Engineer: A phenylalanine in the N-terminal loop of the bacterial regulatory protein RecX lies among several side chains of this minibinder.

The target is: MEIDGFVPLDEAIPEGLDPDAIARAKASALRMLRARDRTPAGLADRLRKKGIDEPVIAHVIARLEAVGLLDERATAGRIVRTELRKAPASERLLKMKLRREGVTDAVASEVVAEELAAVDLTEAVEEEARRWLQRRPGLDAETAKRRLAGRLARRGFGGDVVWGVVNRVVGERG

The starting binder is: MKFLLTVFVPDENHYNILVEDLKTGKTWVHKKSSKEKFKSDKMDPFSKIIEVDDSLSDKEVLKLFKKLAEKKVKEIVKERNK

Backbone model:
């Protein structure tokens, strides 16, 4: 029953499921959500690893989705935006991180494309590289190129992109 | 009576208020729309155990926690928009 806009989370336990098992699974799921943002599949995996039965997991996940505490696409978007705030990241790296969090390939592709469309990724990479280099004015060009290339490779960028950016940015300094 | 208040900010226009009665385990969720758009690229929940007067009904507790959560959301929005 709704109270002042609040909906009970414990509502609608399916016939045949143990209410105590549901309560324990719910408590675990909420604790995990308070610790970090999670996708439905990611949370289901963690509940499964705790030995919780599939019908109980399915019920708890469905309730959390119904009340808006779980949303695969929304969580995927937040993961991508958080990663891009840290540093520029390639499509490959972003998809890898979403897969690791239990995001389906279809949703991951859509979310990454949407989030990268809002960012001039080439300019962001070049600006990051320039800032890194500005902090190291005495670093020789050969060493600077090698270190920058390594940094960009760790962000999932491919060789042609990496060396194009690196050569341009280091060449600008001198 | 002790309750756990959790506030999640899942997107630019919405937040969720989670209230859990620590004695009974009863849990309620309220999905709210924010009037002001804010930039949020992570779900950074706020959680706090709050003791309330034993004379309060569940309805009175939820109304109180709704007000507390709304105040907290305004603080979070200010912090993220500075």
């Amino acid at each position: 029953m709704e109270i002042d806009g609040f909906v009970p989370l414990d509502e609608a336990i399916p016939e045949g499921l143990d209410p105590d098992a549901i309560a324990r699974a719910k408590a675990s799921a909420l604790r995990m959500l308070r610790a970090r943002d999670r996708t439905p599949a990611g949370l289901a995996d963690r509940l499964r690893k705790k030995g919780i039965d599939e019908p109980v997991i399915a019920h708890v996940i469905a309730r959390l989705e119904a009340v808006g505490l779980l949303d695969e696409r929304a969580t995927a978007g937040r993961i991508v935006r958080t990663e891009l705030r840290k540093a520029p990241a390639s499509e490959r790296l972003l998809k890898m991180k979403l897969r690791r969090e239990g995001v389906t390939d279809a949703v991951a592709s859509e979310v990454v494309a949407e989030e990268l469309a809002a960012v001039d990724l080439t300019e962001a990479v070049e600006e990051e590289a320039r800032r890194w280099l500005q902090r190291r004015p005495g670093l020789d060009a050969e060493t600077a190129k090698r270190r920058l290339a390594g940094r960009l490779a760790r962000r999932g960028f491919g060789g042609d992109v990496v060396w194009g950016v690196v050569n341009r940015v280091v060449g600008e300094r001198g | 009576m002790k309750f756990l208040l959790t506030v999640f900010v899942p997107d630019e226009n919405h937040y969720n208020i989670l209230v859990e009665d620590l004695k009974t385990g009863k849990t309620w969720v309220h999905k709210k729309s924010s009037k002001e758009k804010f930039k949020s690229d992570k779900m950074d929940p706020f959680s706090k155990i709050i003791e309330v007067d034993d004379s309060l009904s569940d309805k009175e507790v939820l109304k109180l926690f709704k007000k507390l959560a709304e105040k907290k959301v305004k603080e979070i929005v200010k912090e993220r928009n500075k």

How do they meet?

Analyst: That is target F6. Binder strand 3 pairs with its loop, other sheet residues meet target L30 and R34, and a binder loop reaches target R81 and R85. These structures, and every change in binding, are predicted rather than measured.

Engineer: What does I17->Q/D41->R do?

Analyst: It ranks far worse. In the parent sequence, the best so far, binder I17 on strand 2 touches target F6, and loop residue D41 forms a salt bridge with target R85. The mutant has no reliable pose, so charge repulsion and lost hydrophobic packing are only inferences.

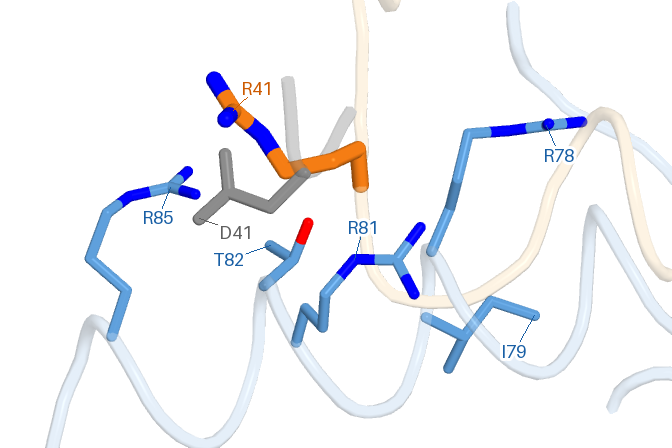
D41->R, overlaid on the parent's pose near target R81, T82 and R85, with the old side chain gray, the new orange and target residues blue. Here and below, any dashes link polar atoms that lie close in one sampled model; only those that persist from model to model count as bonds in the text.

Engineer: And L4->A/K66->R?

Analyst: That ranks worse. On strand 1, alanine hardly reaches target R34, where leucine rested. On the binder's helix, arginine keeps the salt bridge to target D4. Contacts with target L69 and D37 also slip elsewhere, so lost packing may be responsible.

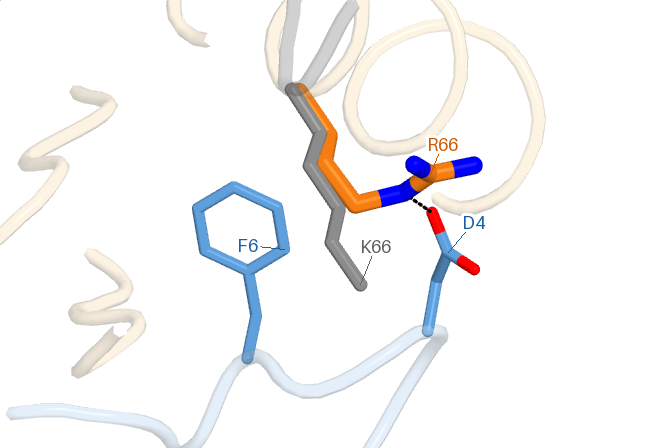
K66->R beside target D4 and F6.

Engineer: How about L18->Y/T27->W?

Analyst: It is computed to be strongly unfavorable. Binder L18 lies against target L30, and binder T27 hydrogen-bonds to target L9, D10 and K26. Large rings may crowd this part of the sheet, but no dependable pose shows it.

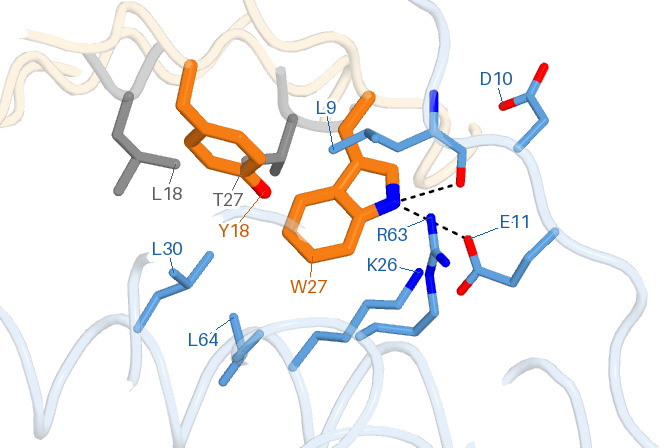
L18->Y/T27->W near target L9, D10, K26 and L30.

Engineer: What happens with W28->V/K59->W?

Analyst: The mutant ranks about the same. Valine on strand 3 keeps target F6 and trades target P8 for V7, while tryptophan on the helix touches target I3 as lysine did. Binder E20 loses its salt bridge to target R34, without evident net cost.

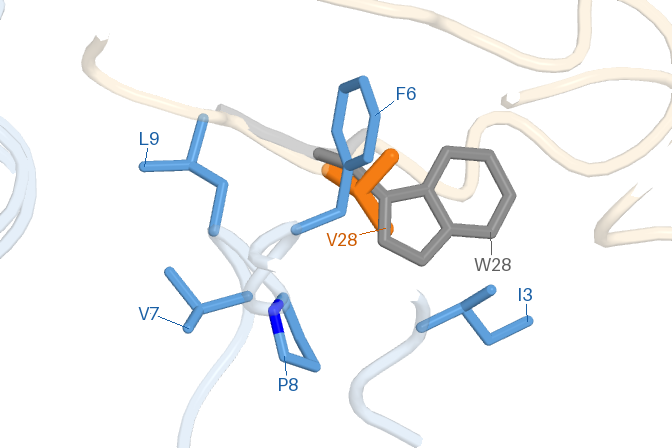
W28->V beside target F6, V7 and P8.

Engineer: And L4->T/H30->L?

Analyst: It is computed to be neutral. Threonine lets go of target R34. Leucine on strand 3 still covers target G5 and F6 but cannot make histidine's hydrogen bond, and binder K66 loses its salt bridge. The contacts don't explain why these losses are tolerated.

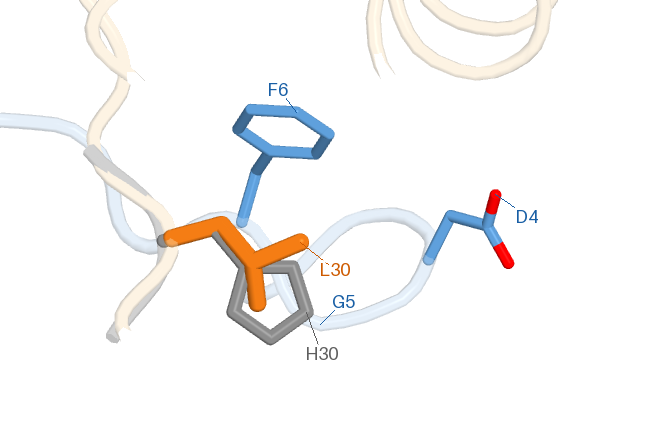
H30->L beside target G5 and F6.

Engineer: What about I17->L/M43->Y?

Analyst: It ranks better and becomes the parent sequence. Leucine keeps the contact with target F6. In the binder's loop, methionine touched only target D37, whereas tyrosine also reaches target L33 and R36 and hydrogen-bonds to the L33 backbone. That broader footprint plausibly helps, though neither substitution is isolated.

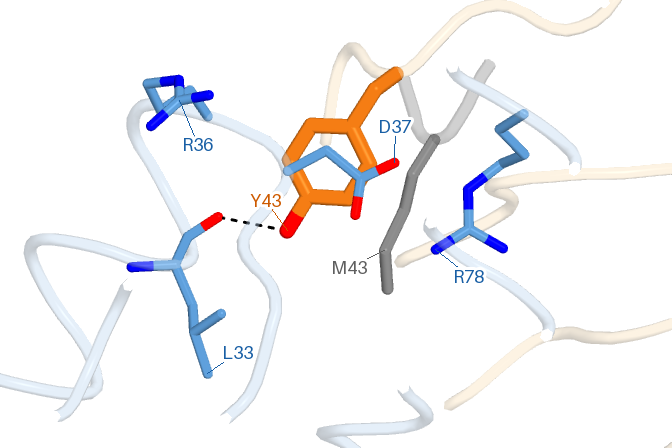
M43->Y near target L33, R36 and D37.

Engineer: How does N16->H/S40->A compare?

Analyst: It ranks about level. On strand 2, histidine preserves asparagine's hydrogen bond to the backbone of target G68 and its contact with target L69. Neither residue at binder loop position 40 steadily touches RecX.

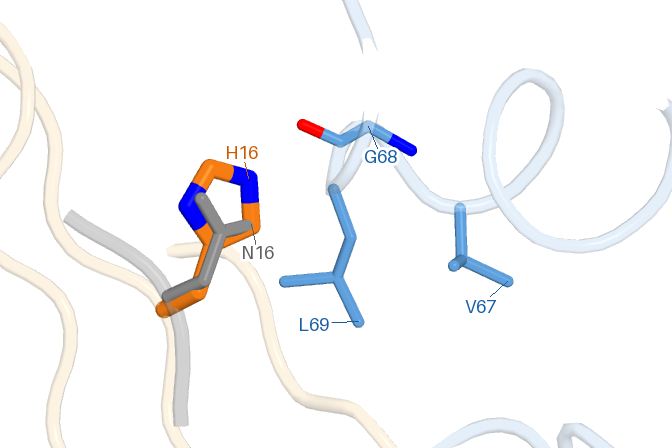
N16->H beside target G68 and L69.

Engineer: And W28->Y/Y43->K?

Analyst: This mutant ranks far worse. Binder Y28 keeps tryptophan's contacts with target F6 and P8. Lysine, however, gives up target L33 and R36 and brings a positive charge close to target R78, which probably repels it.

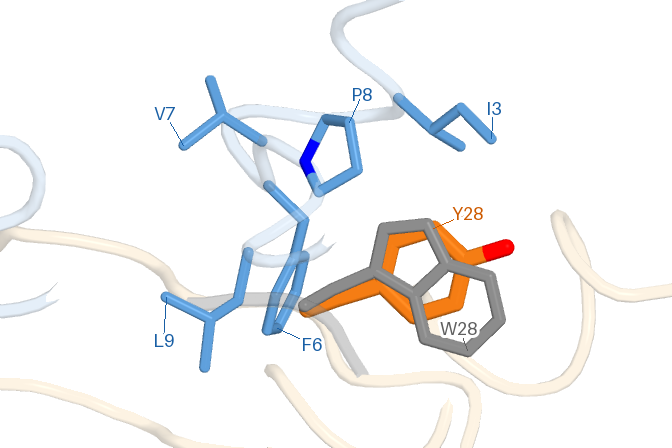
W28->Y beside target F6 and P8.

Engineer: What of T27->M/Y43->N?

Analyst: The pair is computed to be very unfavorable. Methionine keeps the backbone bonds and reaches target L30, but binder positions 25 and 27 both lose hydrogen bonds to target K26. Asparagine abandons tyrosine's contacts and touches only target R78. Either loss could outweigh the contacts gained elsewhere.

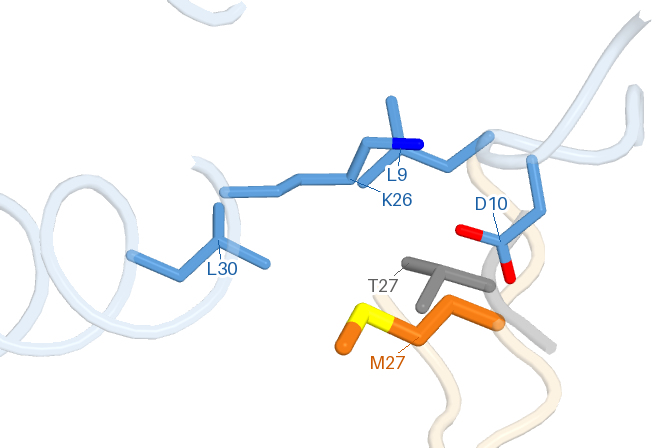
T27->M among target L9, K26 and L30.

Engineer: And V19->T/Y43->F?

Analyst: It ranks worse. Phenylalanine stays against target R36 and D37 but, lacking the hydroxyl, cannot bond to target L33. Threonine on strand 2 still meets target F6, with a more polar surface than valine. Both could contribute.

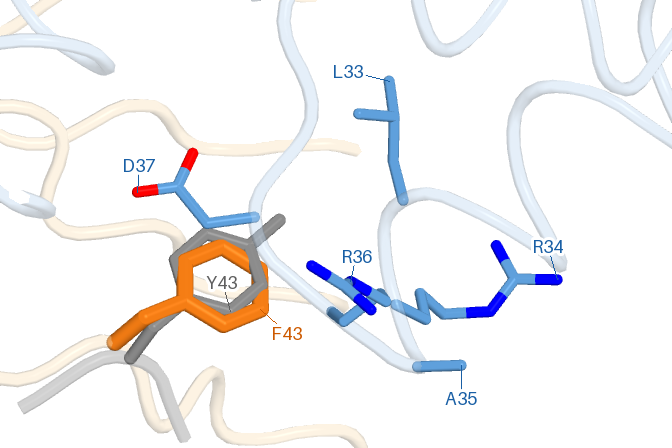
Y43->F near target L33, R36 and D37.

Engineer: Where does W28->I/P45->D land?

Analyst: It ranks much worse. In the parent sequence, W28 rests on target F6 and P8, and P45, on strand 4, on target R34. The mutant cannot be placed with confidence, leaving the cause unclear.

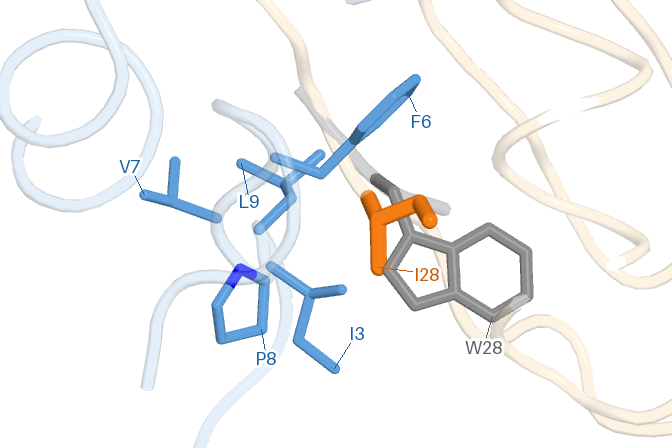
W28->I beside target F6, V7 and P8.

Engineer: What about T27->S/P45->R?

Analyst: It is computed to be favorable, and both substitutions carry forward. Serine retains threonine's hydrogen bonds, including the one to target K26. Arginine bonds to the backbone of target R34 and A35 and lies along R36, so backbone carbonyls may accommodate it despite the positive neighborhood. Binder Y43 shifts from target L33 and R36 toward R78, suggesting its hydrogen bond is dispensable here.

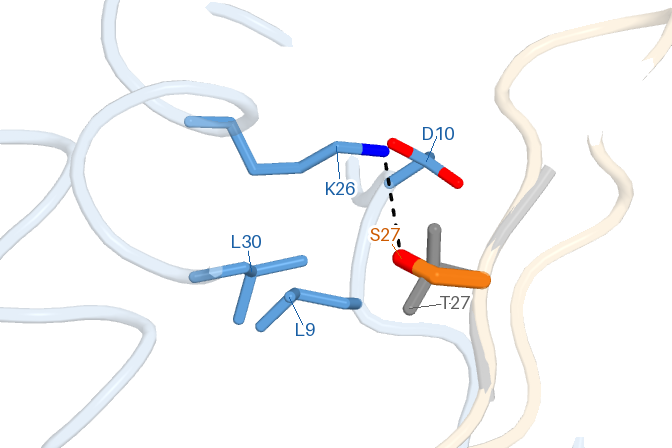
T27->S among target L9, D10 and K26.

Engineer: And F38->S/K66->R?

Analyst: This ranks better and becomes the parent sequence. In the binder's loop, F38 had no steady contact, whereas the S38 backbone bonds to target R81, and binder D41 gains a backbone bond to target T82. Arginine repeats lysine's contacts with target D4 and F6. The loop is the likelier explanation, though the effects aren't separated.

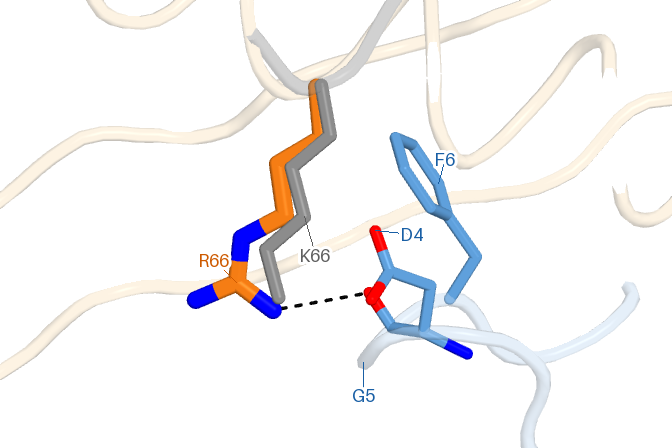
K66->R near target D4, G5 and F6.

Engineer: How does H30->F/R45->K fare?

Analyst: Its ranking is essentially unchanged. Phenylalanine stays on target G5 and F6, and lysine lies along target R34 to R36. Both lose hydrogen bonds to the target backbone, so packing may suffice.

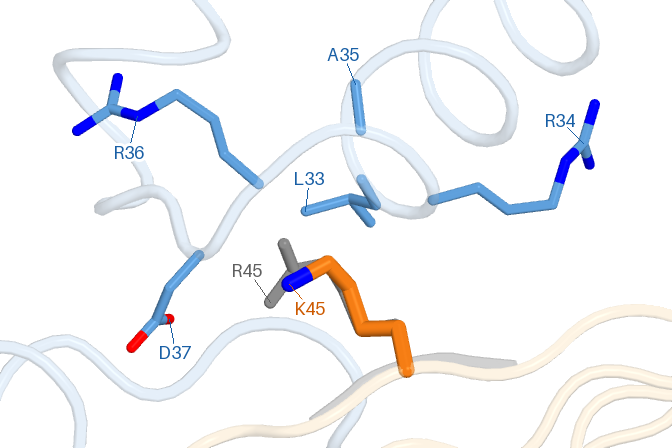
R45->K beside target R34, A35 and R36.

Engineer: And H30->L/K42->G?

Analyst: It is computed to make little difference. Leucine again covers target G5 and F6. Glycine removes a positive charge from the binder's loop near target R85 and only grazes target R78; added flexibility might offset any relief.

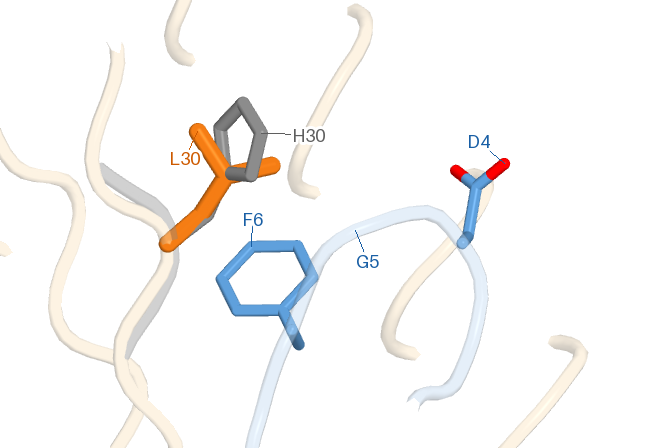
H30->L near target D4, G5 and F6.

Engineer: Which design ranks best overall?

Analyst: The one carrying I17->L/T27->S/F38->S/M43->Y/P45->R/K66->R, which ranks far better than the start and has a confidently predicted interface.

Its sequence is: MKFLLTVFVPDENHYNLLVEDLKTGKSWVHKKSSKEKSKSDKYDRFSKIIEVDDSLSDKEVLKLFRKLAEKKVKEIVKERNK

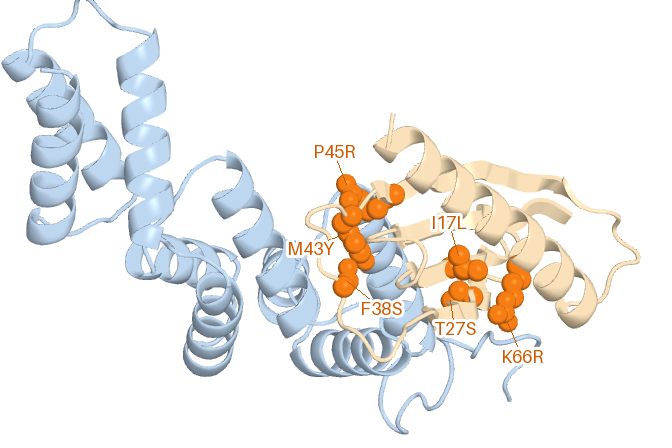
The final complex, with RecX pale blue, the binder pale orange and side chains that differ from the start as orange spheres.

Engineer: So what does RecX want from a binder?

Analyst: The predictions favor hydrophobic binder residues at 17, 19 and 62 around target F6, with strand 3 paired to the target's loop and a small hydroxyl residue at 27 for target K26. They favor tyrosine at binder 43, long-chained arginine or lysine at 45, and a loop with S38 and D41 against target R81, T82 and R85. Binder position 30 tolerates leucine or phenylalanine.

They disfavor large rings at binder 18 and 27, positive charge at 41 or 43, and aspartate at 45. Every substitution comes paired with another, so each single-position preference remains an inference.